A tyrosine on one of the target's strands lies amid a binding site that pairs nonpolar side chains with arginines, lysine and histidines. The target is a DUF4258 domain-containing protein from the Parcubacteria group, possibly a single domain of it, and the binder is a 74-residue minibinder. All structures are computed, and each change in binding reflects how a prediction rates the interface, not a measurement.

Target sequence: MTIVFTKHARAKFAVLRRHGIRVTEEMVIRAVERPEAVDHARAPLRIAQTTLDAAHVLRVIYRTAGRRRIIITFYPGRITQYGNRTTA

Starting binder: DEEEEEDEDEELLLDLLQFLKMLRKEEKSEGIDEEKLKIFFEDDLEYVLKMIKNKKSISPSVRKAYLAFLRLYQ

This is the structural model for those sequences.
Amino acid sequence: MTIVFTKHARAKFAVLRRHGIRVTEEMVIRAVERPEAVDHARAPLRIAQTTLDAAHVLRVIYRTAGRRRIIITFYPGRITQYGNRTTA
Amino acid sequence: DEEEEEDEDEELLLDLLQFLKMLRKEEKSEGIDEEKLKIFFEDDLEYVLKMIKNKKSISPSVRKAYLAFLRLYQ
Repeated sequence: MTIVFTKHARAKFAVLRRHGIRVTEEMVIRAVERPEAVDHARAPLRIAQTTLDAAHVLRVIYRTAGRRRIIITFYPGRITQYGNRTTA
Repeated sequence: DEEEEEDEDEELLLDLLQFLKMLRKEEKSEGIDEEKLKIFFEDDLEYVLKMIKNKKSISPSVRKAYLAFLRLYQ
């Protein structure tokens, strides 16, 4: 499986950094390859989730197209909101 | 030569609109995370609005998705 970033997703790193949130391309790739939870309820979109820090999870929105996983966008979510949605 | 670039942009718009609809529904049921909302306005939502505004010809699929998204705002 190959991970591909959309133009919009690639630009989002700087947006998050302006808000004091440092997310790297490696972190996004790791979240999609080794998620702690995946939300399939939004087919065809999926949300991969992994711990970002003590208060946040990283949520990565992607879809699968053939052998590619296409990163649409990503954002931090608070564990208090999204922690109960991870794999039980 | 209408090009792959325009098709890729359409797919991205549909993906983002579906995502933004999901987020709006979460906001209505769970309340507003201000940090998340600020990022969405500064990035995901503004990108979609800019793309739709700048496109003179919006496919029926994108228009339908956009109208569905707008109905989630009162």

That tyrosine is the target's Tyr75, which the binder's Phe19, in helix 1, and Phe40, in helix 2, both touch at the start. Every swap below is in the binder, and each variant is built on and compared with the best design so far.

What does Glu30 to Lys do in helix 1? It is predicted to be neutral and is not kept. The glutamate's hydrogen bond to the target's Gln81 and salt bridge to Arg85 disappear, and lysine finds no steady partner, so those links seem dispensable.

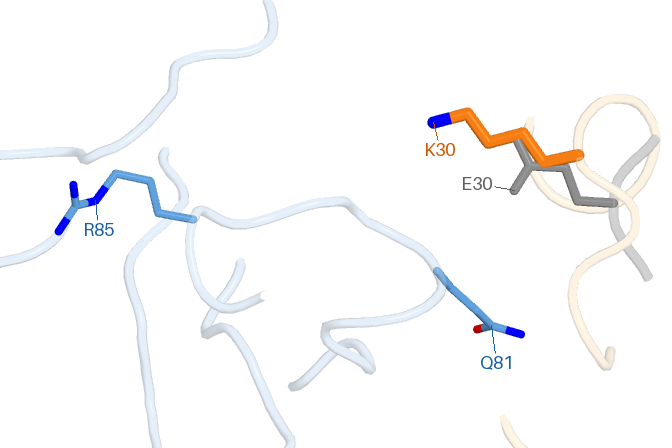
Glu30 to Lys near the target's Gln81 and Arg85, with the old side chain gray, the new one orange and target residues blue. Each close-up shows one of several predicted models, with close polar atoms joined by dashes; the text goes by what most predictions agree on, which may be fewer bonds.

What if Glu30 to Lys comes with Leu23 to Ile and Glu27 to Ala? This variant ranks higher and becomes the best design so far. Ile23 rests against the target's Tyr75, which leucine only grazed, while position 27 has no steady contact either way. Lys30 now hydrogen-bonds to the target's Gln81 backbone and joins the binder's Ile32 against the target's Tyr82. Better packing on the tyrosines may explain the gain, though no swap can claim it alone.

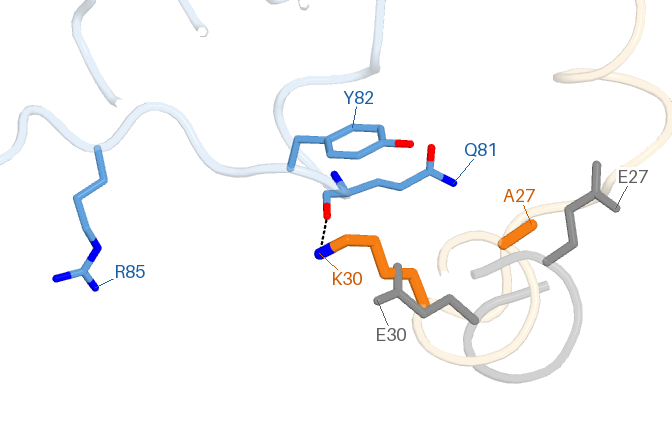
Glu30 to Lys and Glu27 to Ala, with the target's Gln81, Tyr82 and Arg85.

How does Phe40 to Tyr fare? The prediction is essentially level, and Phe40 stays. Either ring lies against the target's Leu16, His19, Ile21 and Pro76, with a backbone hydrogen bond to Lys12. The added hydroxyl apparently fits but contributes little.

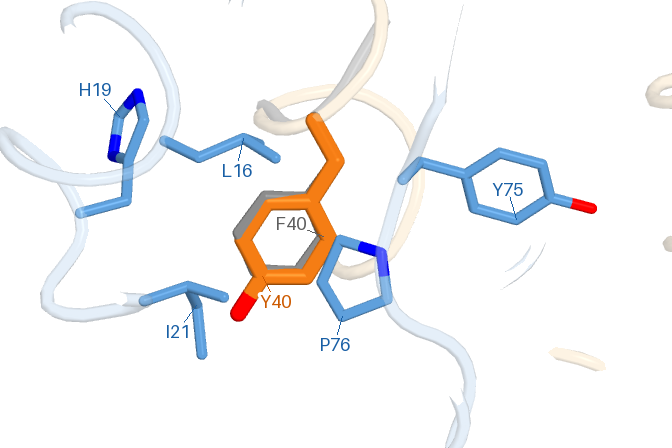
Phe40 to Tyr among the target's Leu16, His19, Ile21, Tyr75 and Pro76.

What follows from Glu11 to Asp, Leu16 to Ser and Phe41 to Asp? They are predicted to diminish binding sharply, and no reliable placement of the binder emerges. Glu11 had a salt bridge to the target's Arg63, and Phe41 merely brushed Lys12. The binder's Leu16 had nestled against the target's His8, Ile72 and Thr73, a nonpolar fit that small, polar serine probably cannot reproduce.

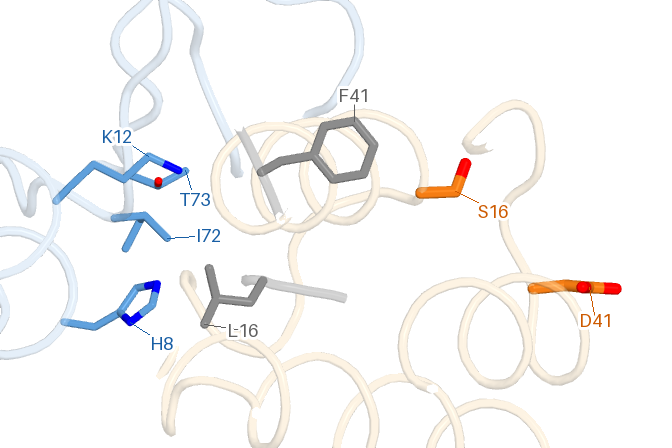
Leu16 to Ser and Phe41 to Asp, overlaid on the earlier pose, with the target's His8, Lys12, Ile72 and Thr73.

Where do Gln18 to Asn, Lys30 to Asn and Phe40 to Tyr leave the design? It ranks about the same, so none is adopted. Shorter Asn18 loses hydrogen bonds to the target's Arg42 and Ala43 backbone, and Asn30 lets go of Gln81 and Tyr82. Tyr40 still meets the target's Ile21 and Pro76. The lost contacts appear to matter little.

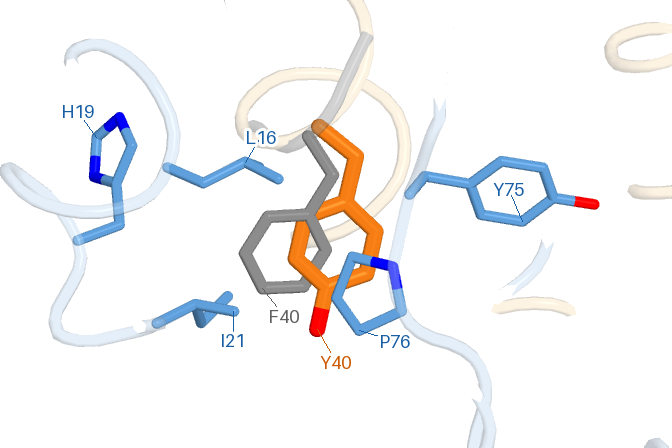
Phe40 to Tyr beside the target's Leu16, His19, Ile21, Tyr75 and Pro76.

What about Leu16 to Ala, Leu37 to Gly and Asp43 to Gln? The variant comes out far behind, its position on the target uncertain. It trims away side chains that covered the target's Ile72 and Tyr75, and removes the charge that paired with Lys12. Glycine may also loosen helix 2, so the blame cannot be assigned.

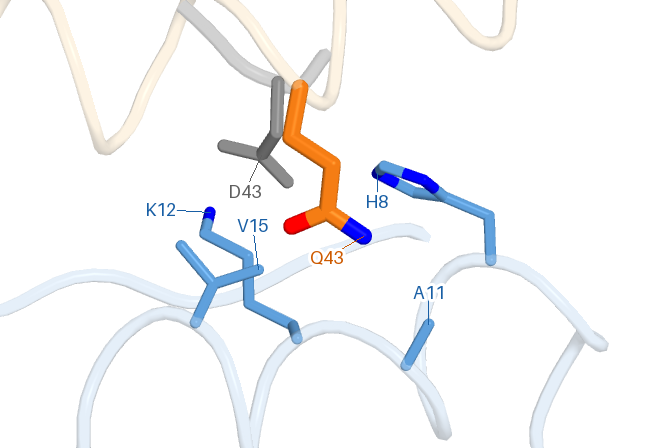
Asp43 to Gln with the target's His8, Ala11, Lys12 and Val15.

What is the effect of Gln18 to Lys, Glu26 to Leu and Phe40 to Lys? The set is computed to be highly unfavorable, with no dependable docking. Glu26 had formed a salt bridge with the target's Arg59 and hydrogen bonds with Tyr75 and Tyr82, which leucine cannot make. Lys18 would bring positive charge near the target's Arg42, and Lys40 would put it in a largely nonpolar pocket. Any of these could contribute.

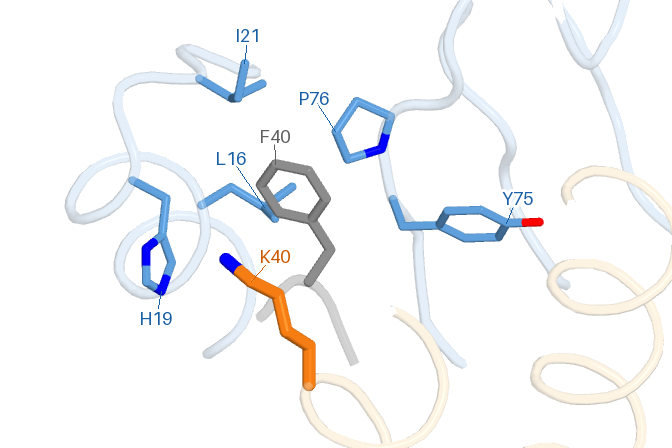
Phe40 to Lys, overlaid on the earlier pose, with the target's Leu16, His19, Ile21, Tyr75 and Pro76.

What does Leu45 to Ile change in the binder's helix 2? It is predicted to be beneficial and is carried forward. Neither side chain steadily touches the target, so the contacts do not explain the gain. An effect on the binder's own packing is one possibility.

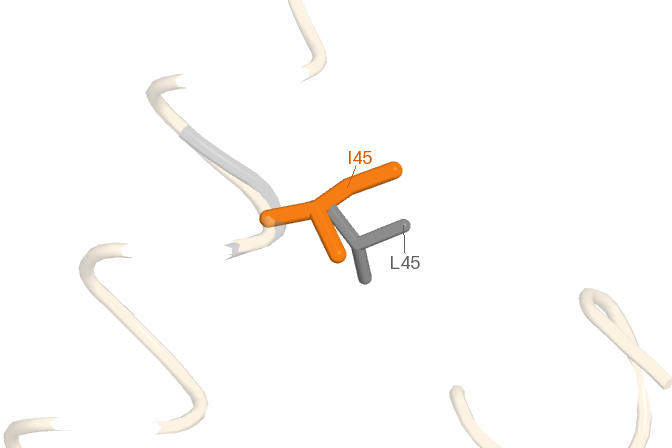
Leu45 to Ile, with no target residue close enough to draw.

How do Phe40 to Tyr, Asp43 to Gln and Asp44 to Gln work together? They rank much lower and yield no trustworthy complex. Both aspartates had salt bridges to the target's Lys12, and Asp44 also hydrogen-bonded to His8 and Thr73. Since Tyr40 was tolerated earlier, losing the acidic pair is the likelier cause.

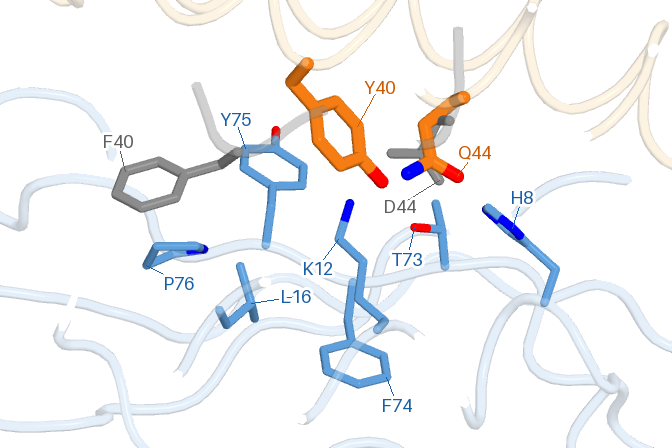
Phe40 to Tyr and Asp44 to Gln, overlaid on the earlier pose, with the target's His8, Lys12, Thr73 and Tyr75.

What happens with Glu11 to Asp, Phe19 to Arg and Ile32 to Ser? The combination is predicted to be strongly deleterious, leaving the binding mode unresolved. Glu11 by now hardly reaches the target's Arg63, but Phe19 lay across Ile61, Thr73 and Tyr75, and the binder's loop residue Ile32 leaned on the target's Gln81 and Tyr82. Replacing those nonpolar groups with charged or polar ones plausibly does the damage.

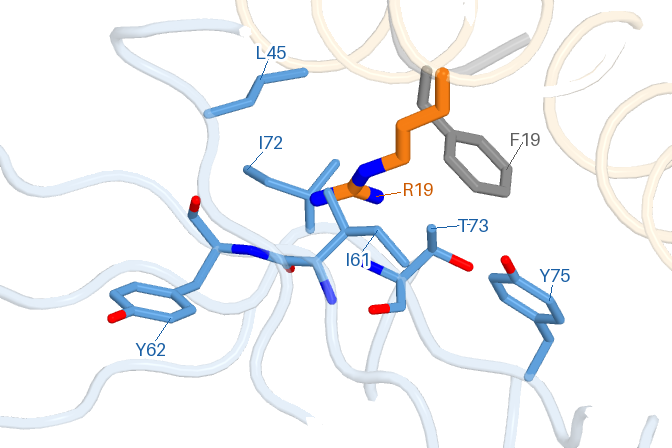
Phe19 to Arg, overlaid on the earlier pose, with the target's Ile61, Ile72, Thr73 and Tyr75.

And Glu11 to Val, Phe40 to Gly and Asp44 to Asn? This variant falls far behind in the prediction and cannot be placed with confidence. Position 11 has little contact to lose. Glycine, however, would vacate the pocket by the target's Ile21 and Pro76, and asparagine keeps aspartate's shape without its charge for Lys12. Either could be costly.

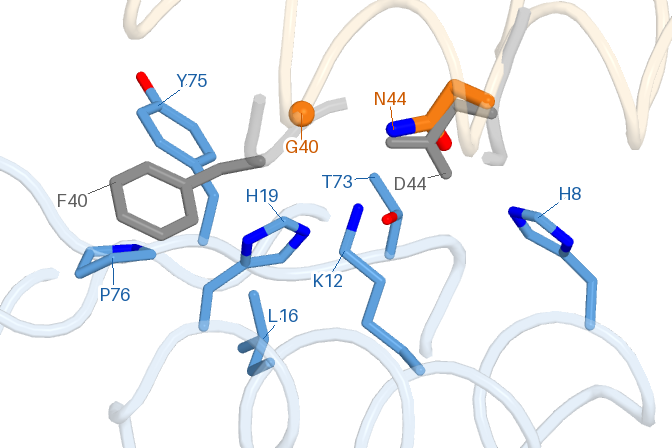
Phe40 to Gly and Asp44 to Asn, overlaid on the earlier pose, with the target's His8, Lys12, His19 and Pro76.

What comes of Glu11 to Gln, Asp15 to Ile and Met22 to Tyr? They are computed to be neutral and are left aside. Ile15 gives up the salt bridge to the target's Arg63 but still touches it, along with Leu45 and Ile72, and adds Pro44. Gln11 also settles against that arginine, while Tyr22 trades the target's Arg42 for contacts including a hydrogen bond to Asp39. New contacts may offset the lost charge pair.

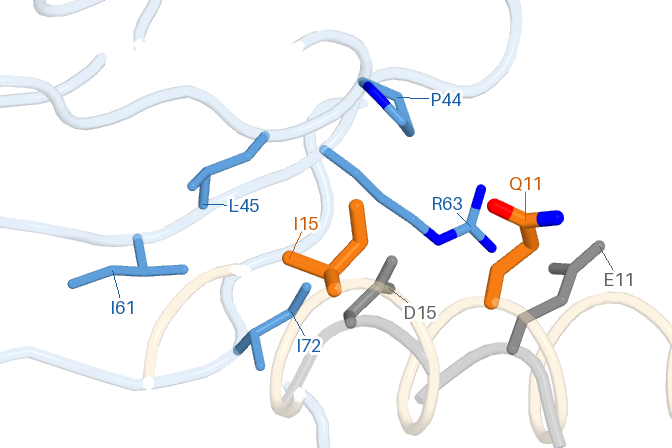
Asp15 to Ile and Glu11 to Gln, with the target's Pro44, Leu45, Arg63 and Ile72.

How does the design respond to Glu8 to Ile, Glu11 to Val and Leu16 to Arg? Predicted binding drops steeply, with no credible arrangement of the chains. The glutamates made little or no contact, so suspicion falls on Arg16, a long, charged side chain where leucine fitted against the target's His8, Ile72 and Thr73.

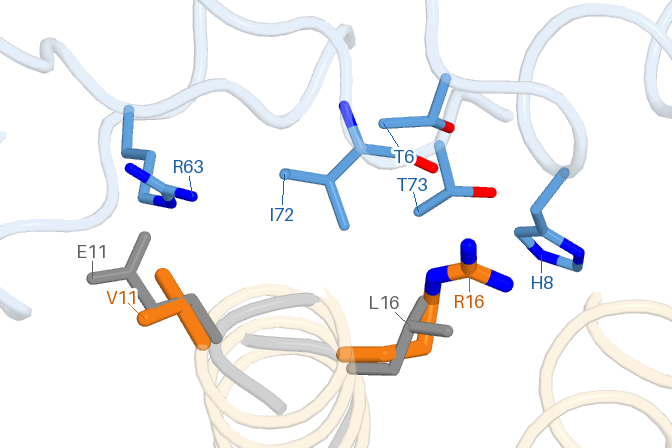
Leu16 to Arg and Glu11 to Val, overlaid on the earlier pose, with the target's His8, Arg63, Ile72 and Thr73.

What do Asp15 to Glu, Leu37 to Met and Asp44 to Asn bring? The variant ranks far lower, and its docking is uncertain. Glu15 retains the charge that paired with the target's Arg63, and Met37 remains nonpolar where leucine met Tyr75. Asn44 cannot form the salt bridge to the target's Lys12, making it the leading suspect, although it is never tested alone.

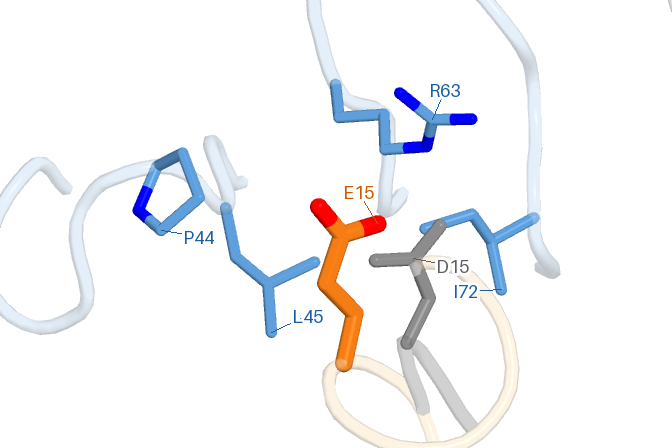
Asp15 to Glu with the target's Pro44, Leu45, Arg63 and Ile72.

What about Phe40 to Trp by itself? It is predicted to make no appreciable difference, and phenylalanine remains. Tryptophan keeps the backbone hydrogen bond to the target's Lys12 and the same neighbors, Leu16, His19, Ile21 and Pro76. The pocket seems to accept a larger ring without rewarding it.

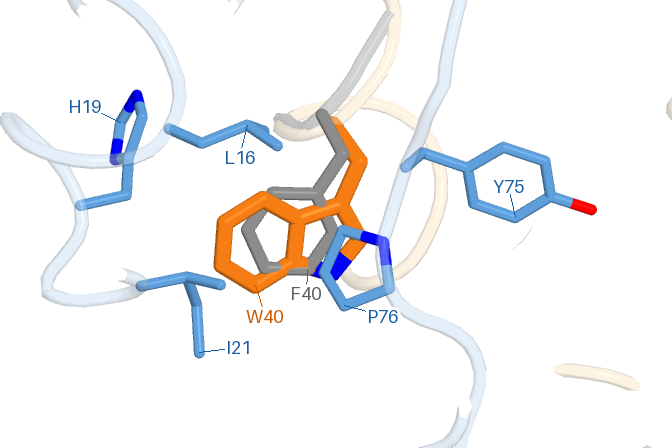
Phe40 to Trp among the target's Leu16, His19, Ile21, Tyr75 and Pro76.

How do Met22 to Ile, Lys36 to Tyr and Phe41 to Leu fare? Together they are predicted to boost binding, giving a new best design so far. Lys36 had no steady partner, whereas Tyr36 hydrogen-bonds to the target's His56 and lies against Arg78. Leu41 reaches the target's Tyr75, where phenylalanine only skimmed Lys12, and Ile22 keeps Arg42 but loses Ile47. The new helix 2 contacts offer a plausible reason, but the swaps are not separated.

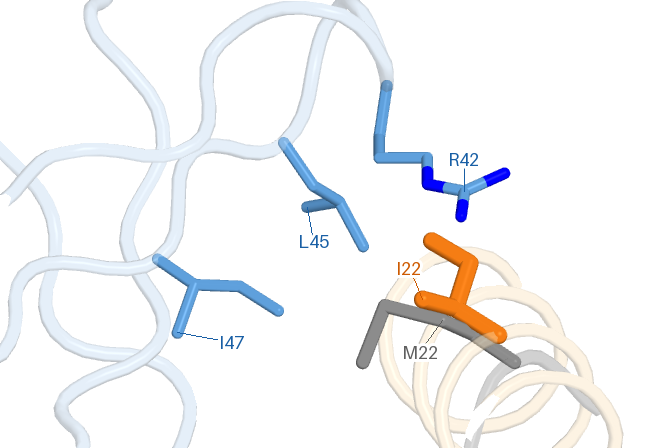
Met22 to Ile with the target's Arg42, Leu45 and Ile47.

What results from Leu16 to Thr, Phe40 to Trp and Tyr47 to Gln? They are computed to be very unfavorable and are dropped. Thr16 holds the target's Ile72 but loses His8 and Thr73, while Trp40 stays in its pocket without the backbone bond to Lys12. Gln47, like tyrosine, touches the target's His8. Tryptophan alone was neutral earlier, which points toward Thr16, though Gln47 may share the blame.

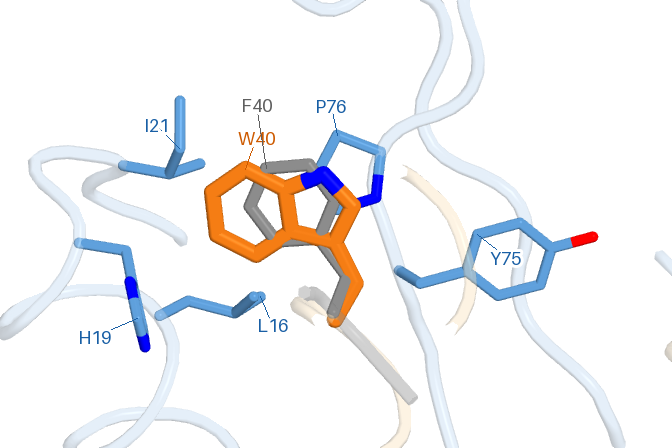
Phe40 to Trp with the target's Leu16, His19, Ile21, Tyr75 and Pro76.

The best design overall carries Met22 to Ile, Leu23 to Ile, Glu27 to Ala, Glu30 to Lys, Lys36 to Tyr, Phe41 to Leu and Leu45 to Ile. It ranks far higher than the start, and its predicted interface is confident.

Final binder: DEEEEEDEDEELLLDLLQFLKIIRKEAKSKGIDEEYLKIFLEDDIEYVLKMIKNKKSISPSVRKAYLAFLRLYQ

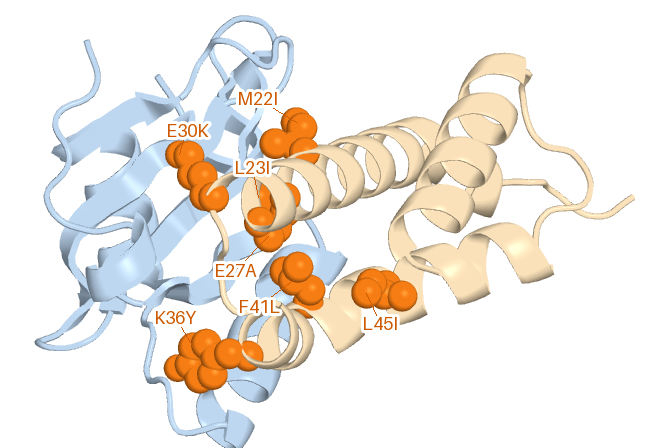
The final complex, with the target pale blue, the binder pale orange and side chains that differ from the start as orange spheres.

The predictions favor nonpolar cover for the target's Tyr75, supplied by the binder's Phe19, Ile23, Leu37 and Leu41. They favor leucine at binder position 16, against the target's His8, Ile72 and Thr73, and an aromatic ring at 40, where Phe, Tyr and Trp perform alike. Near the target's Lys12 they favor keeping the binder's Asp43 and especially Asp44. The best design also sets Glu26 by the target's Arg59, Ile32 on Tyr82, and Tyr36 by His56 and Arg78, while binder positions 11, 15, 18, 22 and 30 allow some variety.

The swaps to avoid are those that shrink or charge the binder's Leu16, Phe19 or Phe40, or neutralize its helix 2 aspartates. All such swaps came in combinations, so their individual costs remain inferences from the predictions.